The target is a methionine ABC transporter ATP-binding protein from Streptomyces sp. WM6378, possibly just one domain of it.

Target sequence: MLSPHSYVVHELLALLRSRERRAAQSPWDARARQARDDAAYTLCVLMGERTTAAAVESAERHLAHSRGVVLPNVALAPDRAV

The binder is an antibody Fv, numbered sequentially along each chain.

Starting sequences: VH: EVQLVQSGPELKKPGASVKVSCKASGYTSSIKVMNWVRQAPGQGLEWMGWIRTSTGEPTYADDFKGRFVFSLDTSVSTAYLQISSLKAEDTAVYYCERAVVFDNWGQGTLVTVSS VL: DIQVTQSPSSLSASVGDRVTITCITSTDVSFLLNWYQQKPGKVPKLLISGAKFLLPGVPSRFSGSGSGTDFTLTISSLQPEDVATYYCLQLLGKPFTFGQGTKVEIK

Folding the sequences together gives this model.
């Protein structure tokens, strides 16, 4: 199990990718576009990047670095690995 | 550990400016974003925006575009919030905090604006 | 903006009581909701990240649940040191928005 910080990064990246697919499938659906943009905004804030592409790249690097670190439990600190 | 220490309380008149500092120490290279949060007396918390520590580029929530300016001085690991043309409604405690999934808050800076 | 409605705005309970605080968001924020504790005169403290993940040092009597639009913070057995105002924060979209807070007191 990932740390809470890495878990949030992993799940948010997955959410963004899912919402990107939905927006692409329904290009006239304003709610689908807003849902994508919301996830992108949060990933940008979390990763400290201005663009979605940079935030995704940073998230991927973070997860690749941390994928061997599995710490199962609900008390795990987000910054324990920092 | 990351630690955030803010400048002391400020008493200002309407129309003046104030600059609040937030000095980071510890593993500061791990700080990618510095957020700013406001709390008026007796009120809830308001998220103001953030600044990217690598470039100094700020992003503001819509209600804070204008008189509020985020900046950095990387030589002293310090983030700044500057408020110009102070109004009585700017009276609040201002917090800096490291990204929303970390529990690293500055101690808060009370800015009081009164005649 | 995403509206976050926190309820109740205040509550008074006895030591040992189960306390439940809710946050309802105007749009689906998935799991992206944090819970904070702010004791009088203190800085906010992050208790729960991502709806349900307790931070280190947070007593196990605290728990979070929910996803989408309905979220709950539960204190299974209220203690005197739990007197505080509790805030939720949705962090899926711009701007991030706090609930208005729930003040918890011991009667």

The site covers helical residues between target Pro4 and Arg19 and between Asp38 and Met47, plus the loop from Gly48 to Arg50. Binder residues are marked VH or VL. Every structure and binding outcome here is computed, not measured.

## Design 1: VH 32

With VH lysine 32 swapped to asparagine, affinity will probably stay put. The lysine only grazes target Met47 and Gly48, while the asparagine rests against Met47 and hydrogen bonds to its backbone. The new bond brings no evident gain, and the starting design remains the current lead.

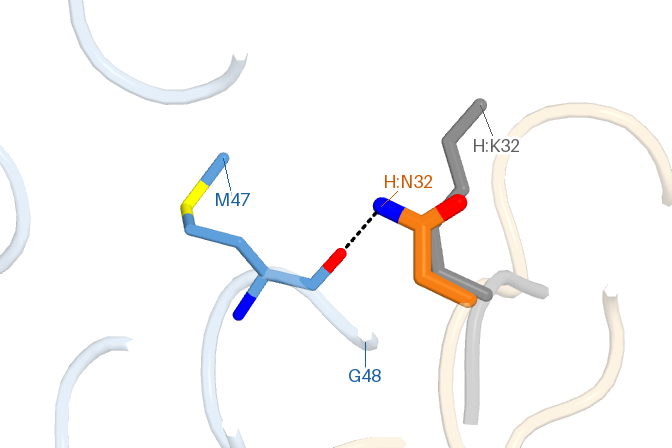
VH lysine 32 (gray) to asparagine (orange), with target Met47 and Gly48 (blue). Throughout, dashed lines are the polar contacts of just the one model drawn; the discussion ignores those that don't recur across predictions.

## Design 2: VH 54 and VL 53

Swapping VH serine 54 to asparagine and VL phenylalanine 53 to isoleucine gives a predicted interface likely better than the current lead's. VH Asn54 brushes target Gly48, where the serine had no steady contact, and VL Ile53 keeps the phenylalanine's packing against target Pro4 and Tyr7. Elsewhere, VH Val33 reaches target Val45 and VH Trp50 hydrogen bonds to target Tyr41. Neither swap can be credited alone, and both carry forward.

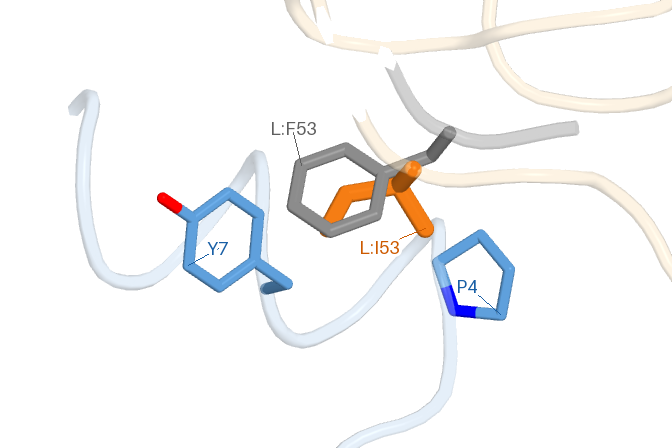
VL phenylalanine 53 to isoleucine, with target Pro4 and Tyr7.

## Design 3: VH 27 and VL 96

One would expect the variant with VH tyrosine 27 to leucine and VL phenylalanine 96 to tyrosine to bind more weakly than the current lead. Neither residue at VH 27 touches the target steadily. VL Tyr96 keeps the ring's contacts with target Tyr41 and Val45 and adds packing and a hydrogen bond with Thr42, but the VH Val33 and Trp50 contacts just gained disappear. Either swap could be responsible, and both are dropped.

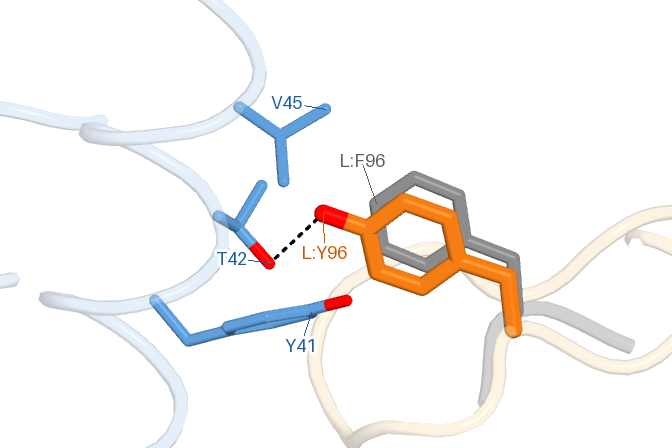
VL phenylalanine 96 to tyrosine, with target Tyr41, Thr42 and Val45.

## Design 4: VH 29

VH serine 29 to aspartate is predicted to be roughly equivalent to the current lead. Neither side chain holds a contact with the target, so the added charge presumably has little to act on. The serine stays.

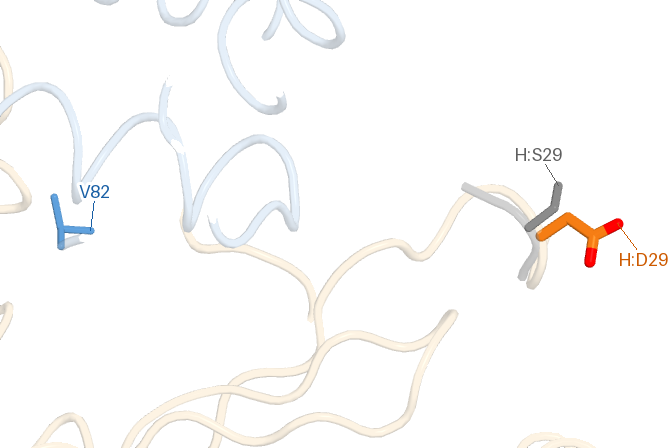
VH serine 29 to aspartate, with target Val82.

## Design 5: VL 93

If VL glycine 93 goes to arginine, affinity will probably decrease. The glycine scarcely meets target Asp38, whereas the arginine lies against it and forms a salt bridge. However, VH Val33 loses target Val45 and VH Arg52 stops packing against target Arg50. Accommodating the long side chain may shift the Fv at a cost the salt bridge cannot repay. The glycine is kept.

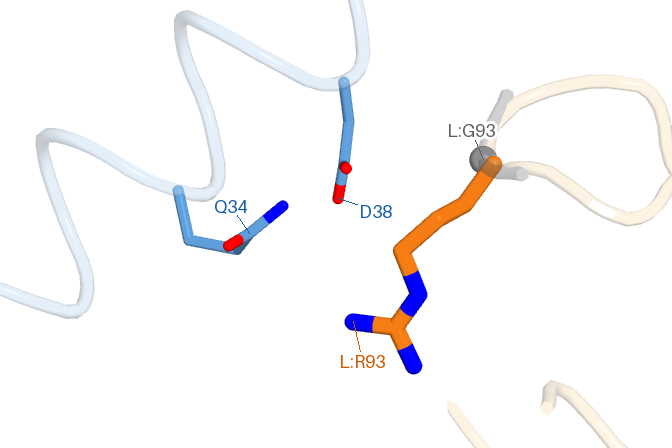
VL glycine 93 to arginine, with target Gln34 and Asp38.

## Design 6: VL 53

The modelled interface for VL isoleucine 53 to glycine is likely worse than the current lead's. Firm contact with target Pro4 and Tyr7 fades to almost nothing, and VL Phe96 loses target Tyr41. This patch seems to need a hydrophobic side chain to cover it, so the isoleucine remains.

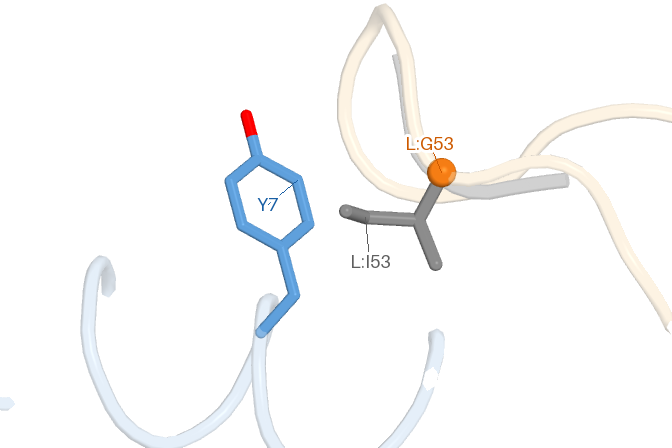
VL isoleucine 53 to glycine, with target Tyr7 and the old binder laid onto the new pose.

## Design 7: VH 100

The VH valine 100 to proline variant is expected to bind more tightly than the current lead. Proline settles against target Leu46, which the valine only skims. VL Gly93 gains backbone hydrogen bonds to target Asp38 and Thr42, and VL Phe96 reaches Thr42, although VL Leu92 loses its bond to Thr42 and VH Val33 leaves target Val45. Proline restricts the backbone and may hold CDR-H3 in a favorable shape. This becomes the current lead.

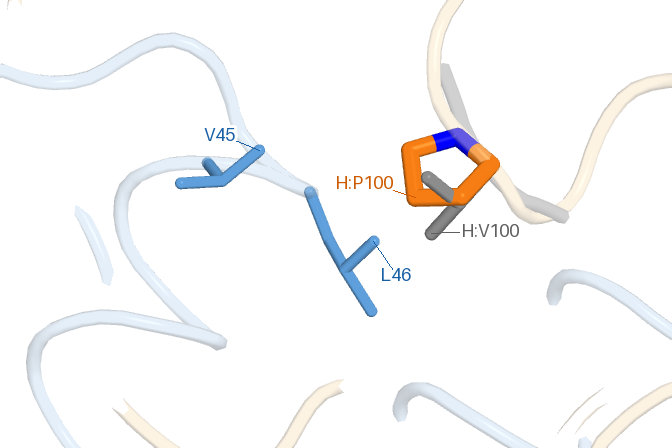
VH valine 100 to proline, with target Val45 and Leu46.

## Design 8: VH 30

VH serine 30 to glutamate comes out about level with the current lead in predicted binding. Neither residue engages the target. A salt bridge between VH Arg52 and target Glu49 disappears without evident cost, suggesting that it contributes little. The swap is not kept.

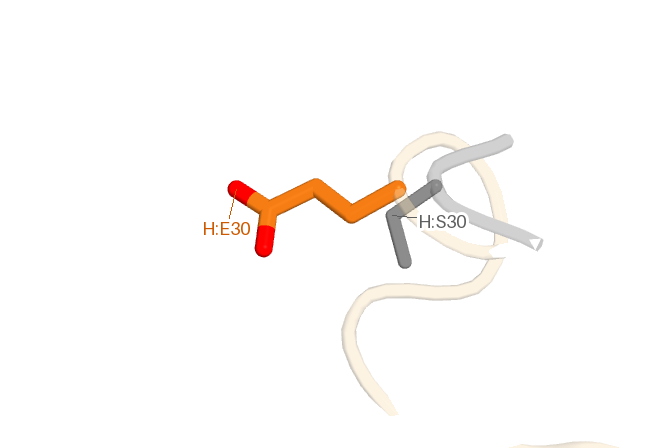
VH serine 30 to glutamate, with no target residue close enough to draw.

## Design 9: VL 30 and VL 92

With VL serine 30 to isoleucine and VL leucine 92 to valine, affinity will probably fall sharply. In the current lead, both positions touch target Leu15, and VL Leu92 also lies against target Asp38 and Ala39. The variant cannot be placed reliably on the target, so there are no new contacts to explain the drop. Both swaps introduce branching close to the backbone, which may fit poorly here. Neither is kept.

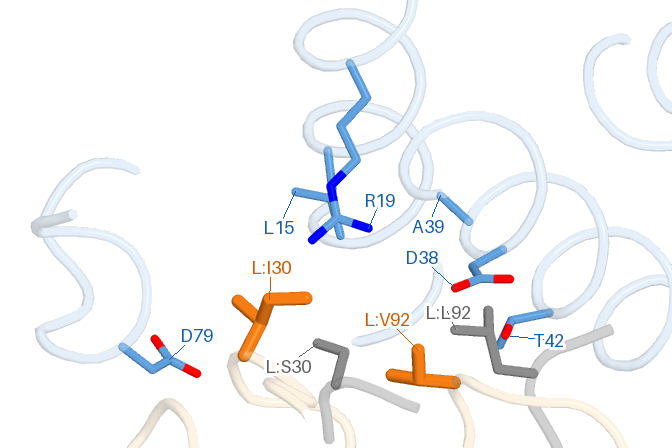
VL leucine 92 to valine and serine 30 to isoleucine, with target Leu15, Arg19, Asp38, Ala39 and Thr42.

## Design 10: VL 31

For VL phenylalanine 31 to asparagine, the computed interface is likely worse than the current lead's. The ring spans target Val8, Glu11 and Leu12. Asparagine stays against Glu11 and hydrogen bonds to it and to target Tyr7, but leaves both hydrophobic residues. VL Leu32 picks up Leu12, yet the lost nonpolar cover apparently matters more. The phenylalanine stays.

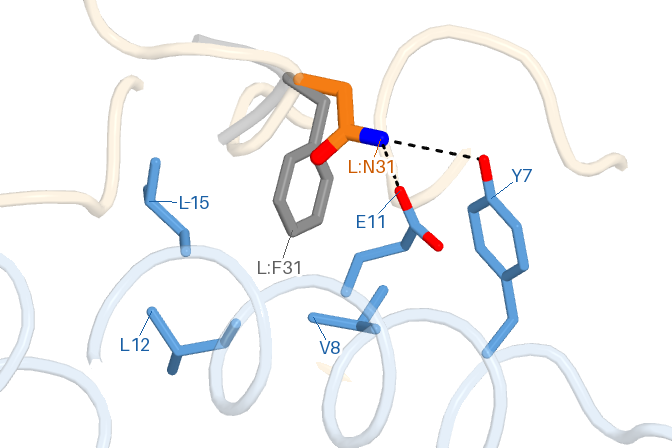
VL phenylalanine 31 to asparagine, with target Tyr7, Val8, Glu11, Leu12 and Leu15.

## Design 11: VH 52 and VH 99

One would expect weaker binding than the current lead's from VH arginine 52 to methionine with VH alanine 99 to glycine. Methionine still lies along target Gly48, Glu49 and Arg50, but lacks the arginine's hydrogen bond to the Gly48 backbone and its salt bridge with Glu49. VH 99 has no steady contact either way, though glycine could loosen CDR-H3. VH Lys32 gains target Met47, while VL Phe96 loses target Thr42. The two effects cannot be separated, and both swaps are discarded.

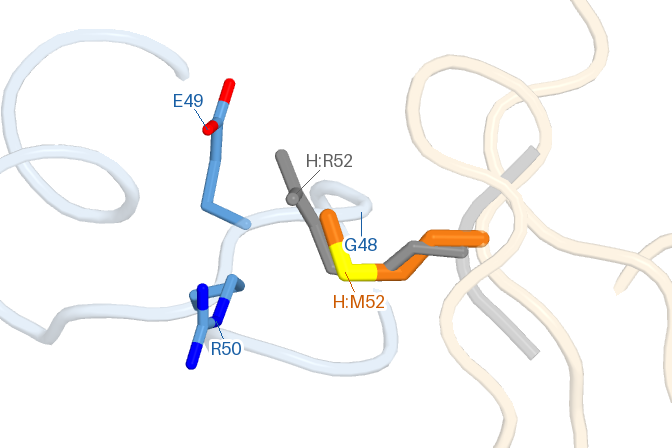
VH arginine 52 to methionine, with target Gly48, Glu49 and Arg50.

## Design 12: VH 52 and VL 31

VH arginine 52 to lysine with VL phenylalanine 31 to tyrosine is predicted to be far weaker than the current lead. The lysine trades all the arginine's loop contacts for a hydrogen bond to the backbone of target Glu49. The tyrosine leaves target Val8 and Leu12 and only grazes Glu11. VL residues 91 to 93 lose contacts with target Asp38 and Thr42, while new ones appear at target His5, Leu12 and His62. Together, these conservative-looking swaps seem to displace the Fv, and neither carries forward.

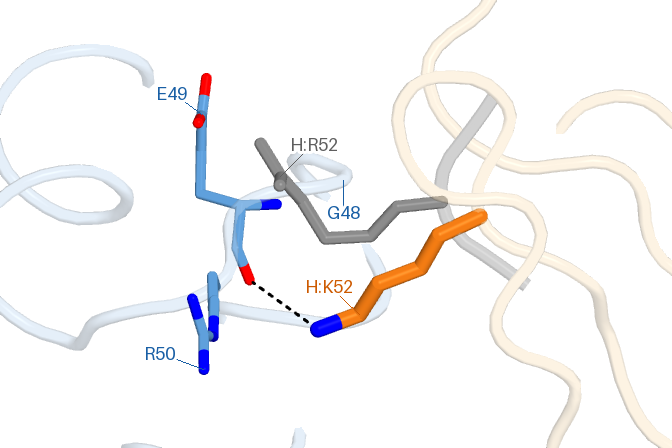
VH arginine 52 to lysine, with target Gly48, Glu49 and Arg50.

## Design 13: VL 30

If VL serine 30 becomes aspartate, affinity will probably change little. Both residues touch target Leu15, and VL Phe96 loses target Thr42 at no apparent cost. The position seems to accept either small polar side chain, and the current lead is unchanged.

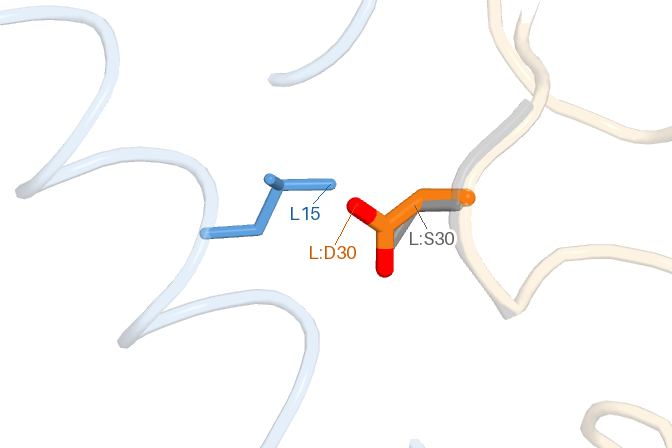
VL serine 30 to aspartate, with target Leu15.

## Design 14: VH 102

VH phenylalanine 102 to asparagine gives a predicted interface likely worse than the current lead's. The phenylalanine rests against target His5, which the asparagine hardly reaches, and VL Phe96 again loses target Thr42. A broad ring probably suits the histidine better than a short amide does. The swap is dropped.

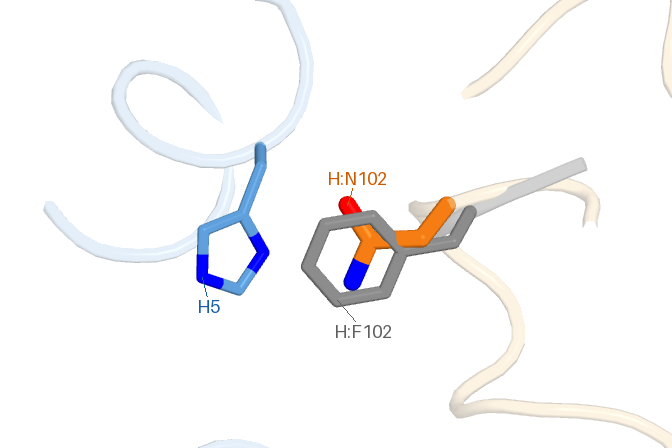
VH phenylalanine 102 to asparagine, with target His5 and the old binder laid onto the new pose.

## Design 15: VL 91

One would expect the VL leucine 91 to phenylalanine variant to bind more tightly than the current lead. The leucine offers only a backbone hydrogen bond to target Thr42. Phenylalanine keeps it and packs against both Val8 and Thr42, plausibly filling space between the two helical stretches. That appears to outweigh the packing lost by VH Glu57 on target Arg50, VH Pro100 on target Leu46 and VL Phe96 on Thr42. The swap is kept.

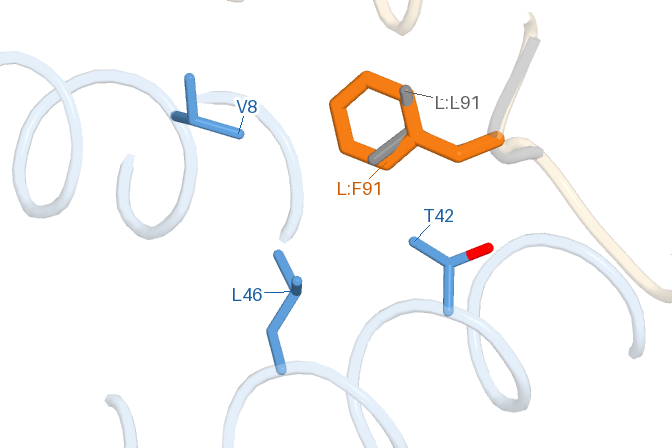
VL leucine 91 to phenylalanine, with target Val8, Thr42 and Leu46.

## What the target wants

Design 15 is the best overall, combining VH Asn54 and Pro100 with VL Ile53 and Phe91. It is predicted to bind far better than the starting design, with moderate confidence in the modelled interface.

Final sequences: VH: EVQLVQSGPELKKPGASVKVSCKASGYTSSIKVMNWVRQAPGQGLEWMGWIRTNTGEPTYADDFKGRFVFSLDTSVSTAYLQISSLKAEDTAVYYCERAPVFDNWGQGTLVTVSS VL: DIQVTQSPSSLSASVGDRVTITCITSTDVSFLLNWYQQKPGKVPKLLISGAKILLPGVPSRFSGSGSGTDFTLTISSLQPEDVATYYCLQFLGKPFTFGQGTKVEIK

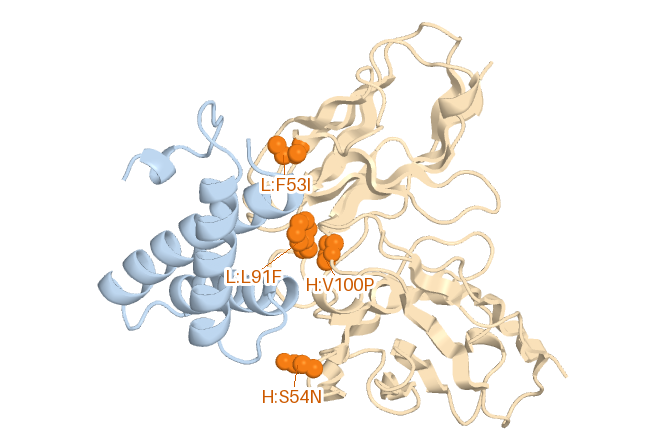
The whole final complex, with the target pale blue, the binder pale orange and the side chains that differ from the start as orange spheres.

The predictions favor hydrophobic cover on the helices: phenylalanine at VL 31 over target Val8 and Leu12, at VL 91 against Val8 and Thr42, and at VH 102 against His5, with a nonpolar side chain such as isoleucine at VL 53 over Pro4 and Tyr7. They also favor proline at VH 100 and glycine at VL 93, whose backbone bonds to target Asp38 and Thr42.

At the target's loop, VH Arg52 bonds to the Gly48 backbone and VH Glu57 pairs with Arg50. VH Trp50 and VL Phe96 hold target Tyr41 and Val45, and VL Leu92 spans target Leu15, Asp38 and Ala39. These look worth retaining, though none is tested alone.

The predictions argue against replacing the hydrophobic contacts with asparagine or glycine, or putting arginine at VL 93. An extra hydrogen bond or salt bridge does not make up for lost packing in these models, and acidic swaps at VH 29, VH 30 and VL 30 bring no predicted gain.